Side-chain replacements in a minibinder against a Halomonas DUF4304 protein

The target was the DUF4304 domain-containing protein from Halomonas.

Target sequence: MSNLEINEVQSSSVRHVARQFKWTVDTLYSQSWSAEGPASLIVNGALSIELYLKSFNAQMVFKGEYEIEPGVVGYEDVVTEVLSKGHQPSELYRNLPKYTKDWLVHQFEKEHPGYDLGHWFSQFDGVFINWRYLYEGNVSRVPVTDLLDLIAFLERRSQEIEENNGAIPKR

Starting binder: MRKVLRFSVRGKPYIAVFEPAPNSGGKEVKVNVRNLDTNAVLERTAPQALAEMTDAALVALAKRVARELDDIEEQ

The two are predicted to dock like this:
């Protein structure tokens, strides 16, 4: 069995799921003050960030190679495989491919001068794992404004990739 | 339903992914061709239903788009 693996700048299928959690976060945030559960907003936001980051570290795997004619092969299937694991945004960020990471850092500095992208991701480390303790005060204060800005930042980068046929735009 | 071809044009390796074009009712095909050496991509649509295309038609379309991508890269 012979498989072809192609690393993508960003997986469209993982990006799609990240956007669903972003939609959930935006919807929860738009509710009146009577809407319950800042914890649910924060957890959904952490999941959105996690999936955006995983989308930048994924590959297409082509399976079921067969010959159509000499010099032309076909594949029966193509699937997405995420290359990163875990739930810690800072770790997922550190493990991004270098070219992608450098681009994100450059764009973040333009939109948030003087702020460190890695630090912004680290603010949400532990949120997914420890969410049940939010009501007990065991988790660090979670800045909702930074969460929303970070998700929006990742979505803007995703739109740029889409508009550039799946590649990082030239500056 | 997607179809995938791997092939060479002018001695360079390519992969083409075909799927029905969005919002065409299955009457148009979208093909995404990638140069496996450079990772450059070119996407095109054609007024042919993917379900009705023969392998020969798919190969011809994929190679034409790959030649176009090669021409762009050589500029």
């Amino acid at each position: 069995m012979s498989n072809l693996e192609i690393n993508e700048v960003q997986s469209s299928s993982v990006r799609h799921v990240a956007r669903q959690f972003k939609w959930t976060v935006d919807t929860l945030y738009s509710q009146s003050w009577s809407a319950e559960g800042p914890a649910s907003l924060i957890v959904n936001g952490a999941l959105s960030i996690e999936l955006y980051l995983k989308s930048f570290n994924a590959q297409m795997v082509f399976k079921g190679e067969y010959e159509i004619e000499p010099g032309v092969v076909g594949y029966e299937d193509v699937v997405t495989e995420v290359l990163s694991k875990g739930h810690q945004p800072s770790e997922l960020y550190r493990n991004l491919p270098k070219y992608t990471k450098d681009w994100l850092v450059h764009q973040f500095e333009k939109e948030h001068p003087g702020y460190d992208l890695g630090h912004w991701f680290s603010q949400f480390d532990g949120v997914f794992i420890n969410w049940r303790y939010l009501y007990e005060g065991n988790v660090s204060r979670v800045p909702v404004t930074d969460l929303l800005d970070l998700i929006a930042f990742l979505e803007r980068r995703s739109q740029e990739i889409e508009e550039n046929n799946g590649a990082i735009p030239k500056r | 339903m997607r179809k995938v071809l791997r092939f060479s044009v002018r001695g360079k390796p390519y992969i083409a992914v075909f799927e029905p074009a969005p919002n065409s009712g299955g009457k148009e095909v979208k093909v995404n061709v990638r140069n496996l050496d450079t990772n450059a991509v070119l996407e095109r649509t054609a007024p042919q239903a993917l379900a009705e295309m023969t392998d020969a038609a798919l190969v011809a379309l994929a190679k034409r788009v790959a030649r176009e991508l090669d021409d762009i890269e050589e500029q």

All structures and binding outcomes described here were computed rather than measured.

The first mutant was Phe7Gln + Ile15Met + Arg34Val. In the starting binder, Phe7 rested against target Val72, Ile15 against target Ile6 and Phe62, and Arg34 against target Ile6. The modelled interface deteriorated sharply, and no reliable binding arrangement emerged. Disturbing several nonpolar contacts at once may have been too much, but no single replacement could be blamed.

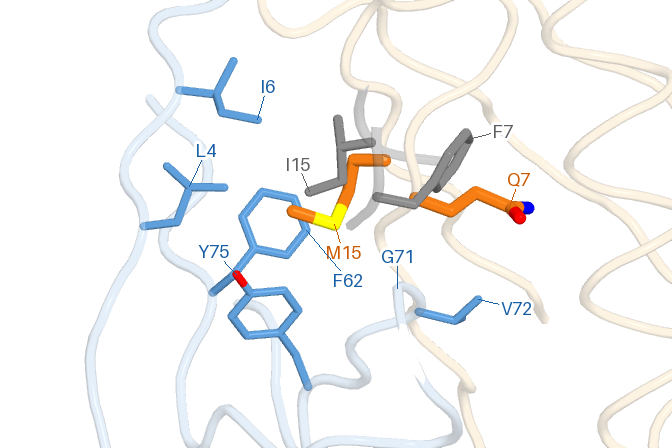
Binder Ile15Met and Phe7Gln near target Ile6, Phe62 and Val72, with old side chains in gray, new ones in orange and target residues in blue. In every panel, a dashed line is a polar contact in that particular model; the text goes by what most predictions agree on, which may be fewer bonds.

Ile15Phe came next, alone, changing the second-strand residue that lay against target Ile6 and Phe62. The modelled interaction got weaker. The ring kept both neighbors and also reached target Met60, so the loss was not a matter of missing contacts. A rigid aromatic may have fitted this hydrophobic patch less comfortably than isoleucine.

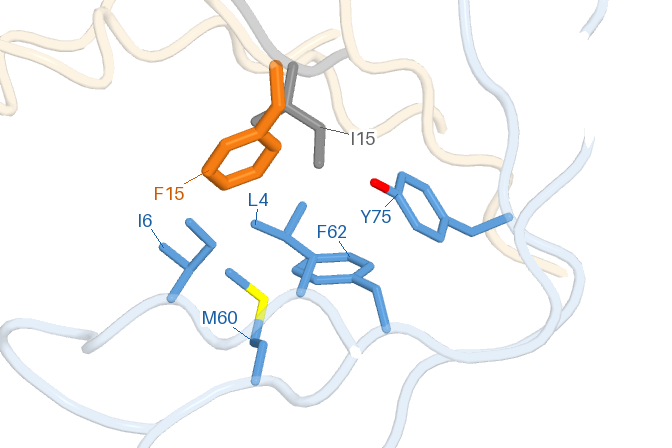
Binder Ile15Phe with target Ile6, Met60 and Phe62.

In Val4Leu + Arg6Met + Val59His, two replacements fell on the binder's first strand. Val4 touched target Phe62 and Tyr75 and paired with the Tyr75 backbone. Arg6 paired with the target Val73 backbone, lay along Val73 and Tyr75, hydrogen-bonded to Tyr75 and formed a salt bridge with target Glu65. Val59, on the helix, touched target Val72. The combination was predicted to be strongly deleterious. The binder had no dependable placement, leaving the individual effects unresolved.

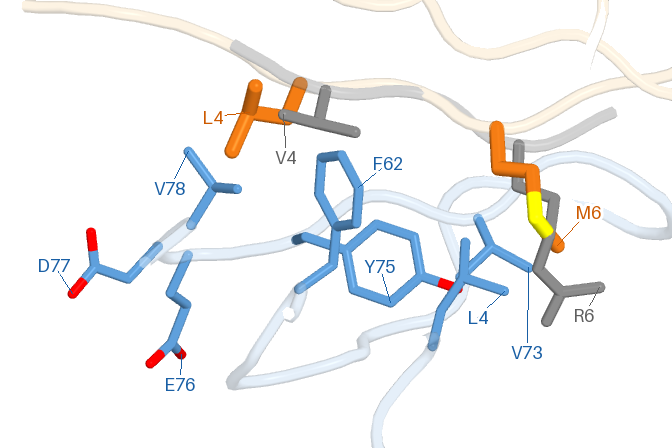
Binder Val4Leu and Arg6Met among target Phe62, Val73, Tyr75 and Val78.

Val4His + Ser8Tyr + Lys63Asn altered the valine beside target Phe62 and Tyr75, along with residues that only grazed target Gly71 and Val72, respectively. The modelled interface deteriorated. His4 kept the valine's contacts, reached target Val78 and added a hydrogen bond to the target Tyr75 backbone. Tyr8 remained peripheral and Asn63 had no lasting contact. A larger, polar group between the strands could have been costly, although this mutant did not isolate it.

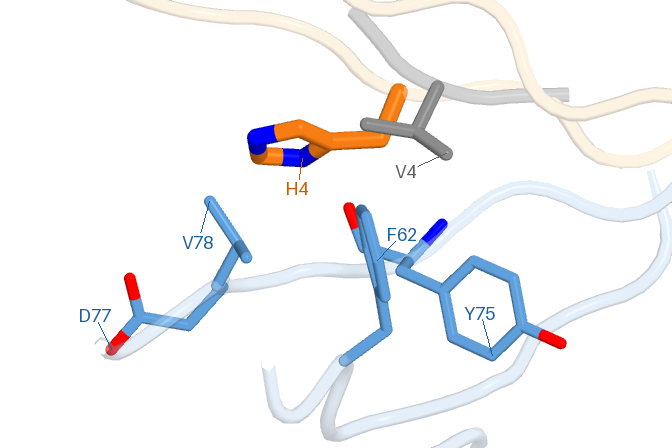
Binder Val4His with target Phe62, Tyr75 and Val78.

Val41Thr changed a fourth-strand residue that just brushed target Asn165. It was predicted to be neutral and was not kept. Thr41 formed a main-chain hydrogen bond with that asparagine, to no evident advantage. Threonine and valine are similar in shape and both suit strands, which may explain the tolerance.

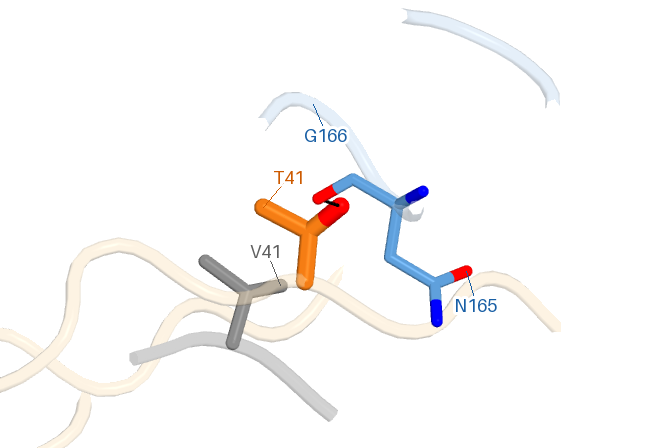
Binder Val41Thr beside target Asn165 and Gly166.

Ala40Phe + Leu69Phe + Asp71Glu replaced one fourth-strand and two helix residues, none in regular contact with the target. The modelled interaction got stronger, and this mutant became the parent sequence. Phe40 lay against target Ala167, while Phe69 and Glu71 stayed out of the interface. Binder Arg2, Asn39 and Val41 also gained hydrogen bonds to the backbones of target Val78, Asn7 and Asn165, respectively. The Phe40 ring may have helped secure the target's C-terminal stretch, but the helix replacements could have contributed indirectly.

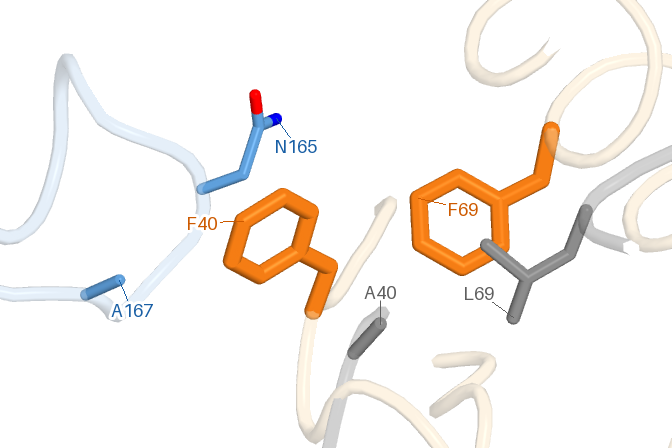
Binder Ala40Phe and Leu69Phe, with target Asn165 and Ala167.

Gln48Glu added a negative charge to a binder loop that made no persistent target contact. The modelled interface was essentially unchanged, and the parent sequence stood. Glu48 likewise stayed clear of the target, and binder Val17 lost its contact with target Phe62 at no apparent cost.

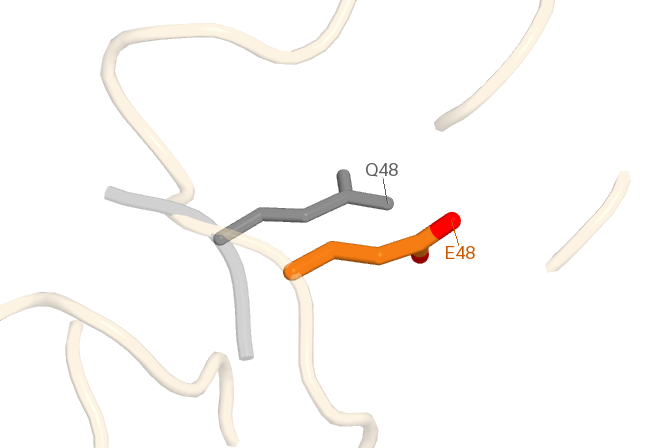
Binder Gln48Glu, with no target residue near enough to draw.

Arg6Asp + Leu36Trp + Leu42Met involved the arginine that engaged target Glu65, Val73 and Tyr75, a loop leucine against target Ile6, and a leucine at the fringe of target Asn165. The modelled interaction got much weaker, with no trustworthy complex to inspect. Aspartate's poor fit to strands or tryptophan's bulk might have been responsible, but they were not tested separately.

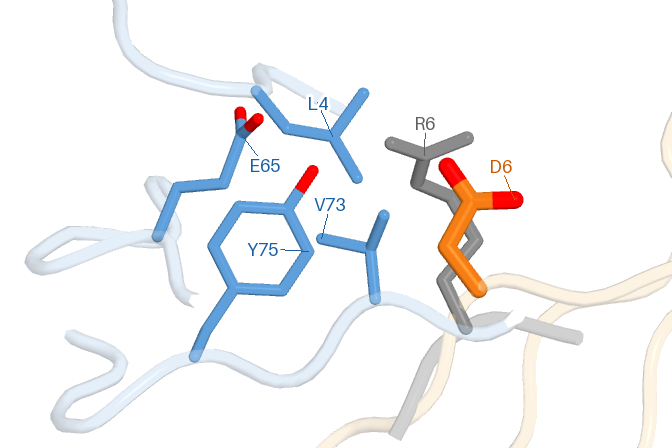
Binder Arg6Asp near target Glu65, Val73 and Tyr75.

Arg2Asn + Arg6Phe + Arg34Tyr removed three arginines. In the parent sequence, Arg2 touched target Val78 and hydrogen-bonded to its backbone, Arg6 engaged target Glu65, Val73 and Tyr75, and Arg34 lay against target Ile6 while forming a salt bridge with target Glu8. This was predicted to be highly deleterious, and the binder's position became uncertain. Losing so much positive charge against an acidic surface was one possible cause.

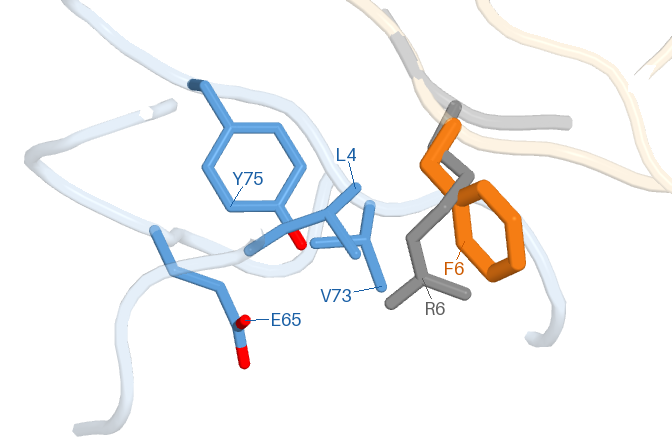
Binder Arg6Phe near target Glu65, Val73 and Tyr75.

Next was Asn39His + Val41Asn + Val59Asn. Binder Asn39 had hydrogen-bonded to the target Asn7 backbone, Val41 had paired with target Asn165, and Val59 had leaned on target Val72. The modelled interface deteriorated greatly. His39 lost the Asn7 bond and only skimmed target Ile6 and Asn165. Asn41 kept the backbone pairing, and Asn59 stayed against Val72 while bonding to target Glu69. The new bond may not have repaid the lost one or the cost of putting polar amides in place of valines.

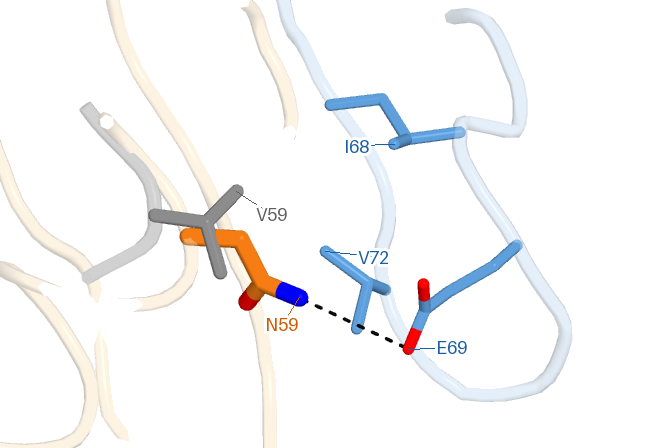
Binder Val59Asn with target Ile68, Glu69 and Val72.

Val4Gly removed the side chain that touched target Phe62, Tyr75 and Val78 in the parent sequence. The modelled interface improved, and this became the new parent sequence. Gly4 retained only the backbone pairing with Tyr75. Binder Arg2 gained main-chain pairing with target Val78 and a hydrogen bond to target Thr80, and binder Val17 reached target Met60. In exchange, binder Leu5 and Ile15 lost touch with target Ile68 and Ile6, respectively, and the Arg6 salt bridge disappeared. Glycine usually destabilizes strands, but here the vacated space probably let the pairing extend toward the binder's N-terminus.

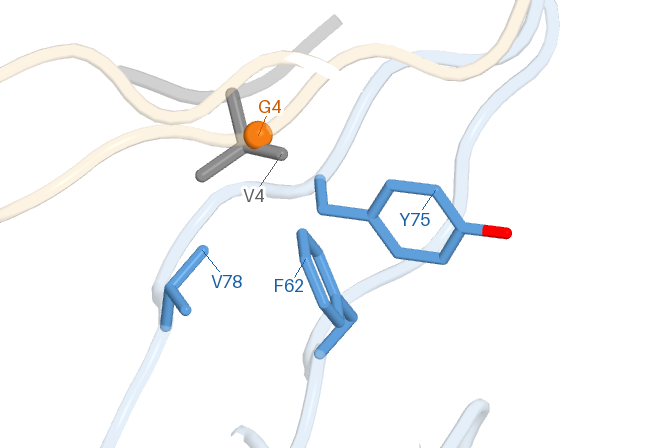
Binder Val4Gly with target Phe62, Tyr75 and Val78.

Ala46Val enlarged a fourth-strand residue outside the interface. The modelled interaction was about as strong as before, so alanine stayed. Val46 found no target partner either, which probably accounted for the result.

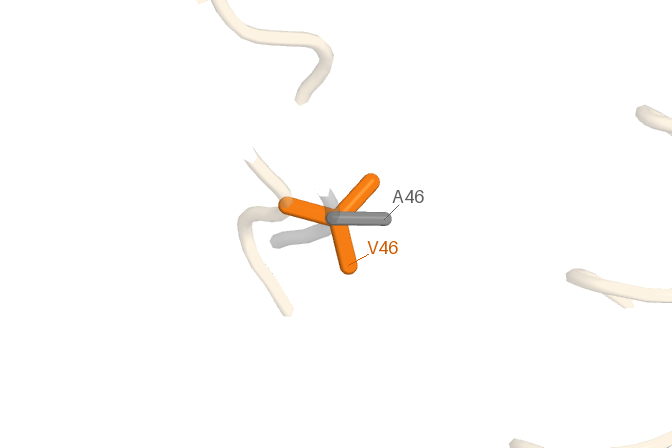
Binder Ala46Val, with no target residue within drawing range.

Arg6Glu reversed the charge of a residue that now touched target Val73, paired with its backbone and hydrogen-bonded to target Tyr75. The replacement was predicted to be neutral and was not adopted. Glu6 preserved both the pairing and the Tyr75 bond, though not the side-chain contact with Val73. With the salt bridge already absent, positive charge here seemed dispensable.

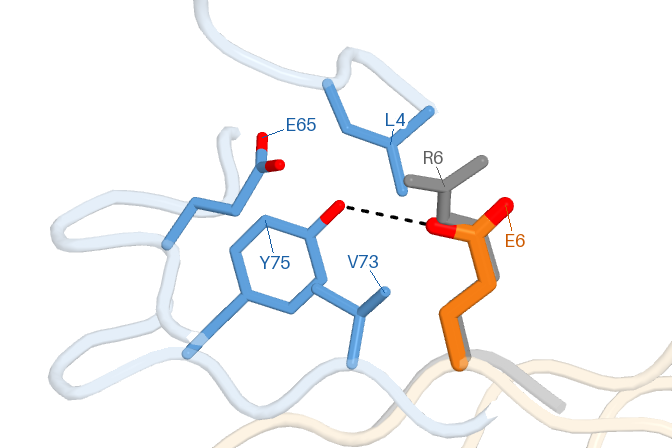
Binder Arg6Glu near target Glu65, Val73 and Tyr75.

Gly4Asn put a side chain back where the binder had only main-chain pairing with target Tyr75. The modelled interaction got weaker. Asn4 touched target Phe62, Tyr75 and Val78 and added a bond to the Tyr75 backbone, and the binder's Leu5 contact and Arg6 salt bridge returned. However, binder Arg2 lost its hold on target Val78. This roughly reversed the glycine's effects, suggesting that a side chain here hindered the neighboring strand pairing.

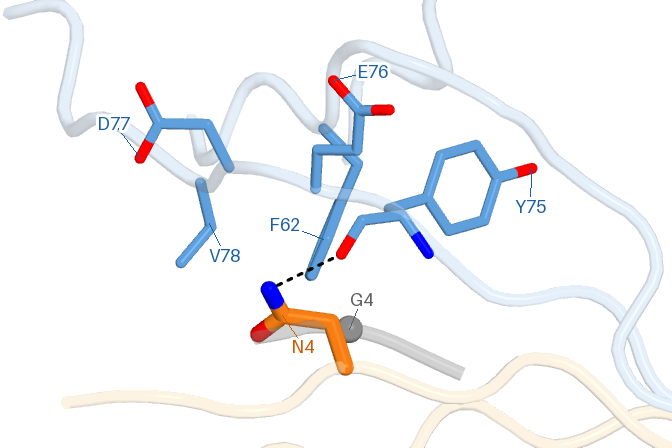
Binder Gly4Asn with target Phe62, Tyr75 and Val78.

Asp55Glu lengthened a helix residue that hydrogen-bonded to target Tyr66 and lay against Tyr66 and Ile68. The modelled interface neither improved nor deteriorated appreciably, and aspartate was retained. Glu55 made the same contacts, so either acid appeared to serve. Binder Arg6 regained its salt bridge to target Glu65, while binder Val59 lost contact with target Ile68.

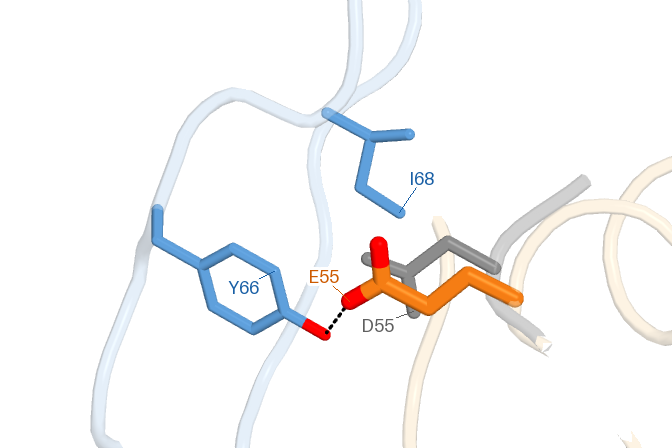
Binder Asp55Glu with target Tyr66 and Ile68.

Phe7Tyr added a hydroxyl to the binder ring resting on target Val72. This was predicted to be neutral, leaving the parent sequence in place. Tyr7 covered the same valine, and its hydroxyl apparently found nothing useful to do.

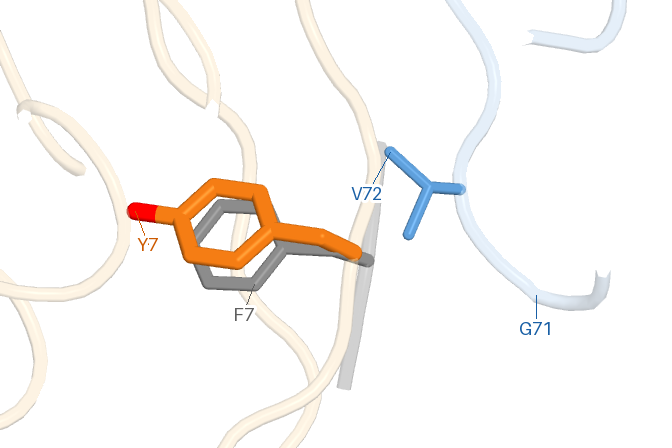
Binder Phe7Tyr beside target Gly71 and Val72.

Arg6Lys kept the charge of the residue facing target Val73 and Tyr75. The strength of the modelled interaction hardly moved, and arginine stayed. Lys6 held only the backbone pairing with Val73. Together with the glutamate result, this suggested that the main chain mattered most here once Gly4 was present.

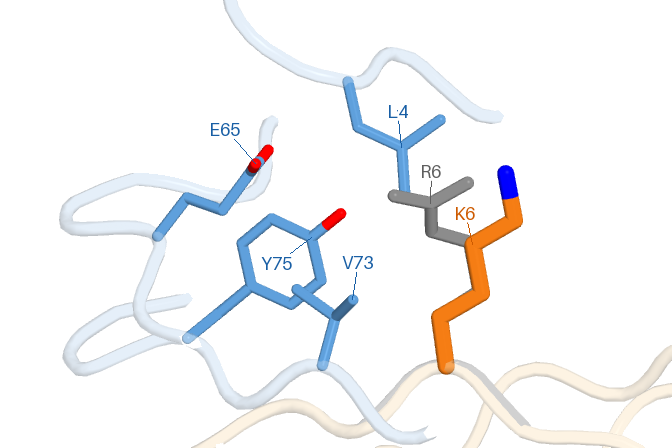
Binder Arg6Lys near target Glu65, Val73 and Tyr75.

Lys3Ile changed a first-strand residue in glancing contact with target Tyr75, Glu76 and Val78. Its predicted effect was neutral, and it was not carried forward. Ile3 settled against Glu76, but a nonpolar group probably had little to gain from an acidic neighbor.

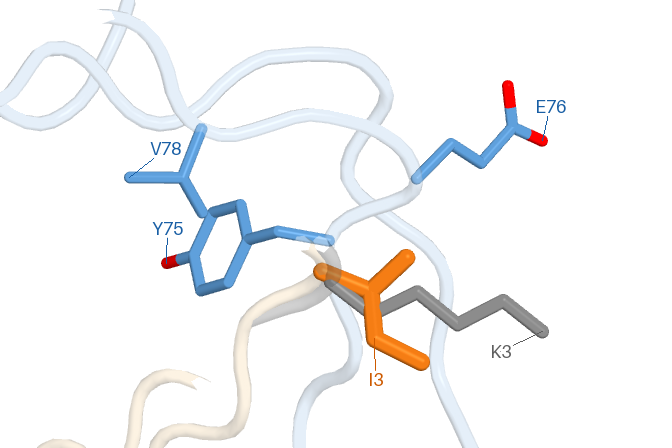
Binder Lys3Ile with target Tyr75, Glu76 and Val78.

The best design overall was Val4Gly + Ala40Phe + Leu69Phe + Asp71Glu. Its modelled interface was greatly improved over the start and was predicted with confidence.

Final binder: MRKGLRFSVRGKPYIAVFEPAPNSGGKEVKVNVRNLDTNFVLERTAPQALAEMTDAALVALAKRVAREFDEIEEQ

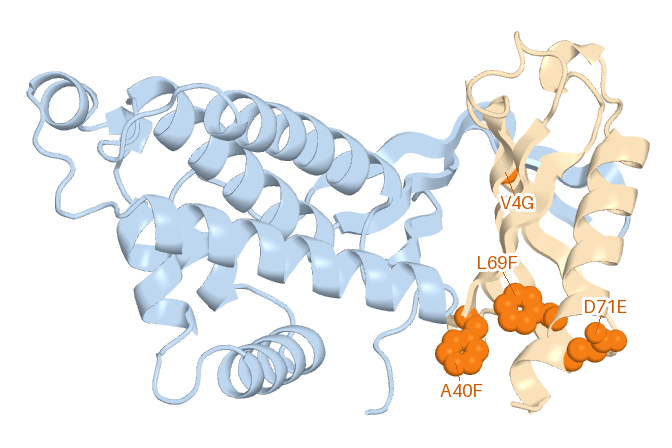
The final complex, with the target in pale blue, the binder in pale orange and side chains differing from the start as orange spheres.

The predictions favored a binder that paired its first strand with the target's, through the backbones of binder Arg2, Gly4 and Arg6 and target Val78, Tyr75 and Val73. Position 4 did best without a side chain, while position 6, in that setting, accepted arginine, lysine or glutamate.

Around this pairing, the best models had aliphatic residues at binder positions 15 and 17 facing target Phe62, an aromatic at 7 and valine at 59 against target Val72, Arg34 against target Ile6, and an acid at 55 bonding to target Tyr66. Binder Val41 paired with target Asn165, and Phe40 covered target Ala167, though its benefit was never isolated. The predictions argued against a side chain at 4, phenylalanine at 15, and changing several established contacts together. Extra contacts alone were a poor guide to predicted binding, especially when they came at the expense of strand pairing.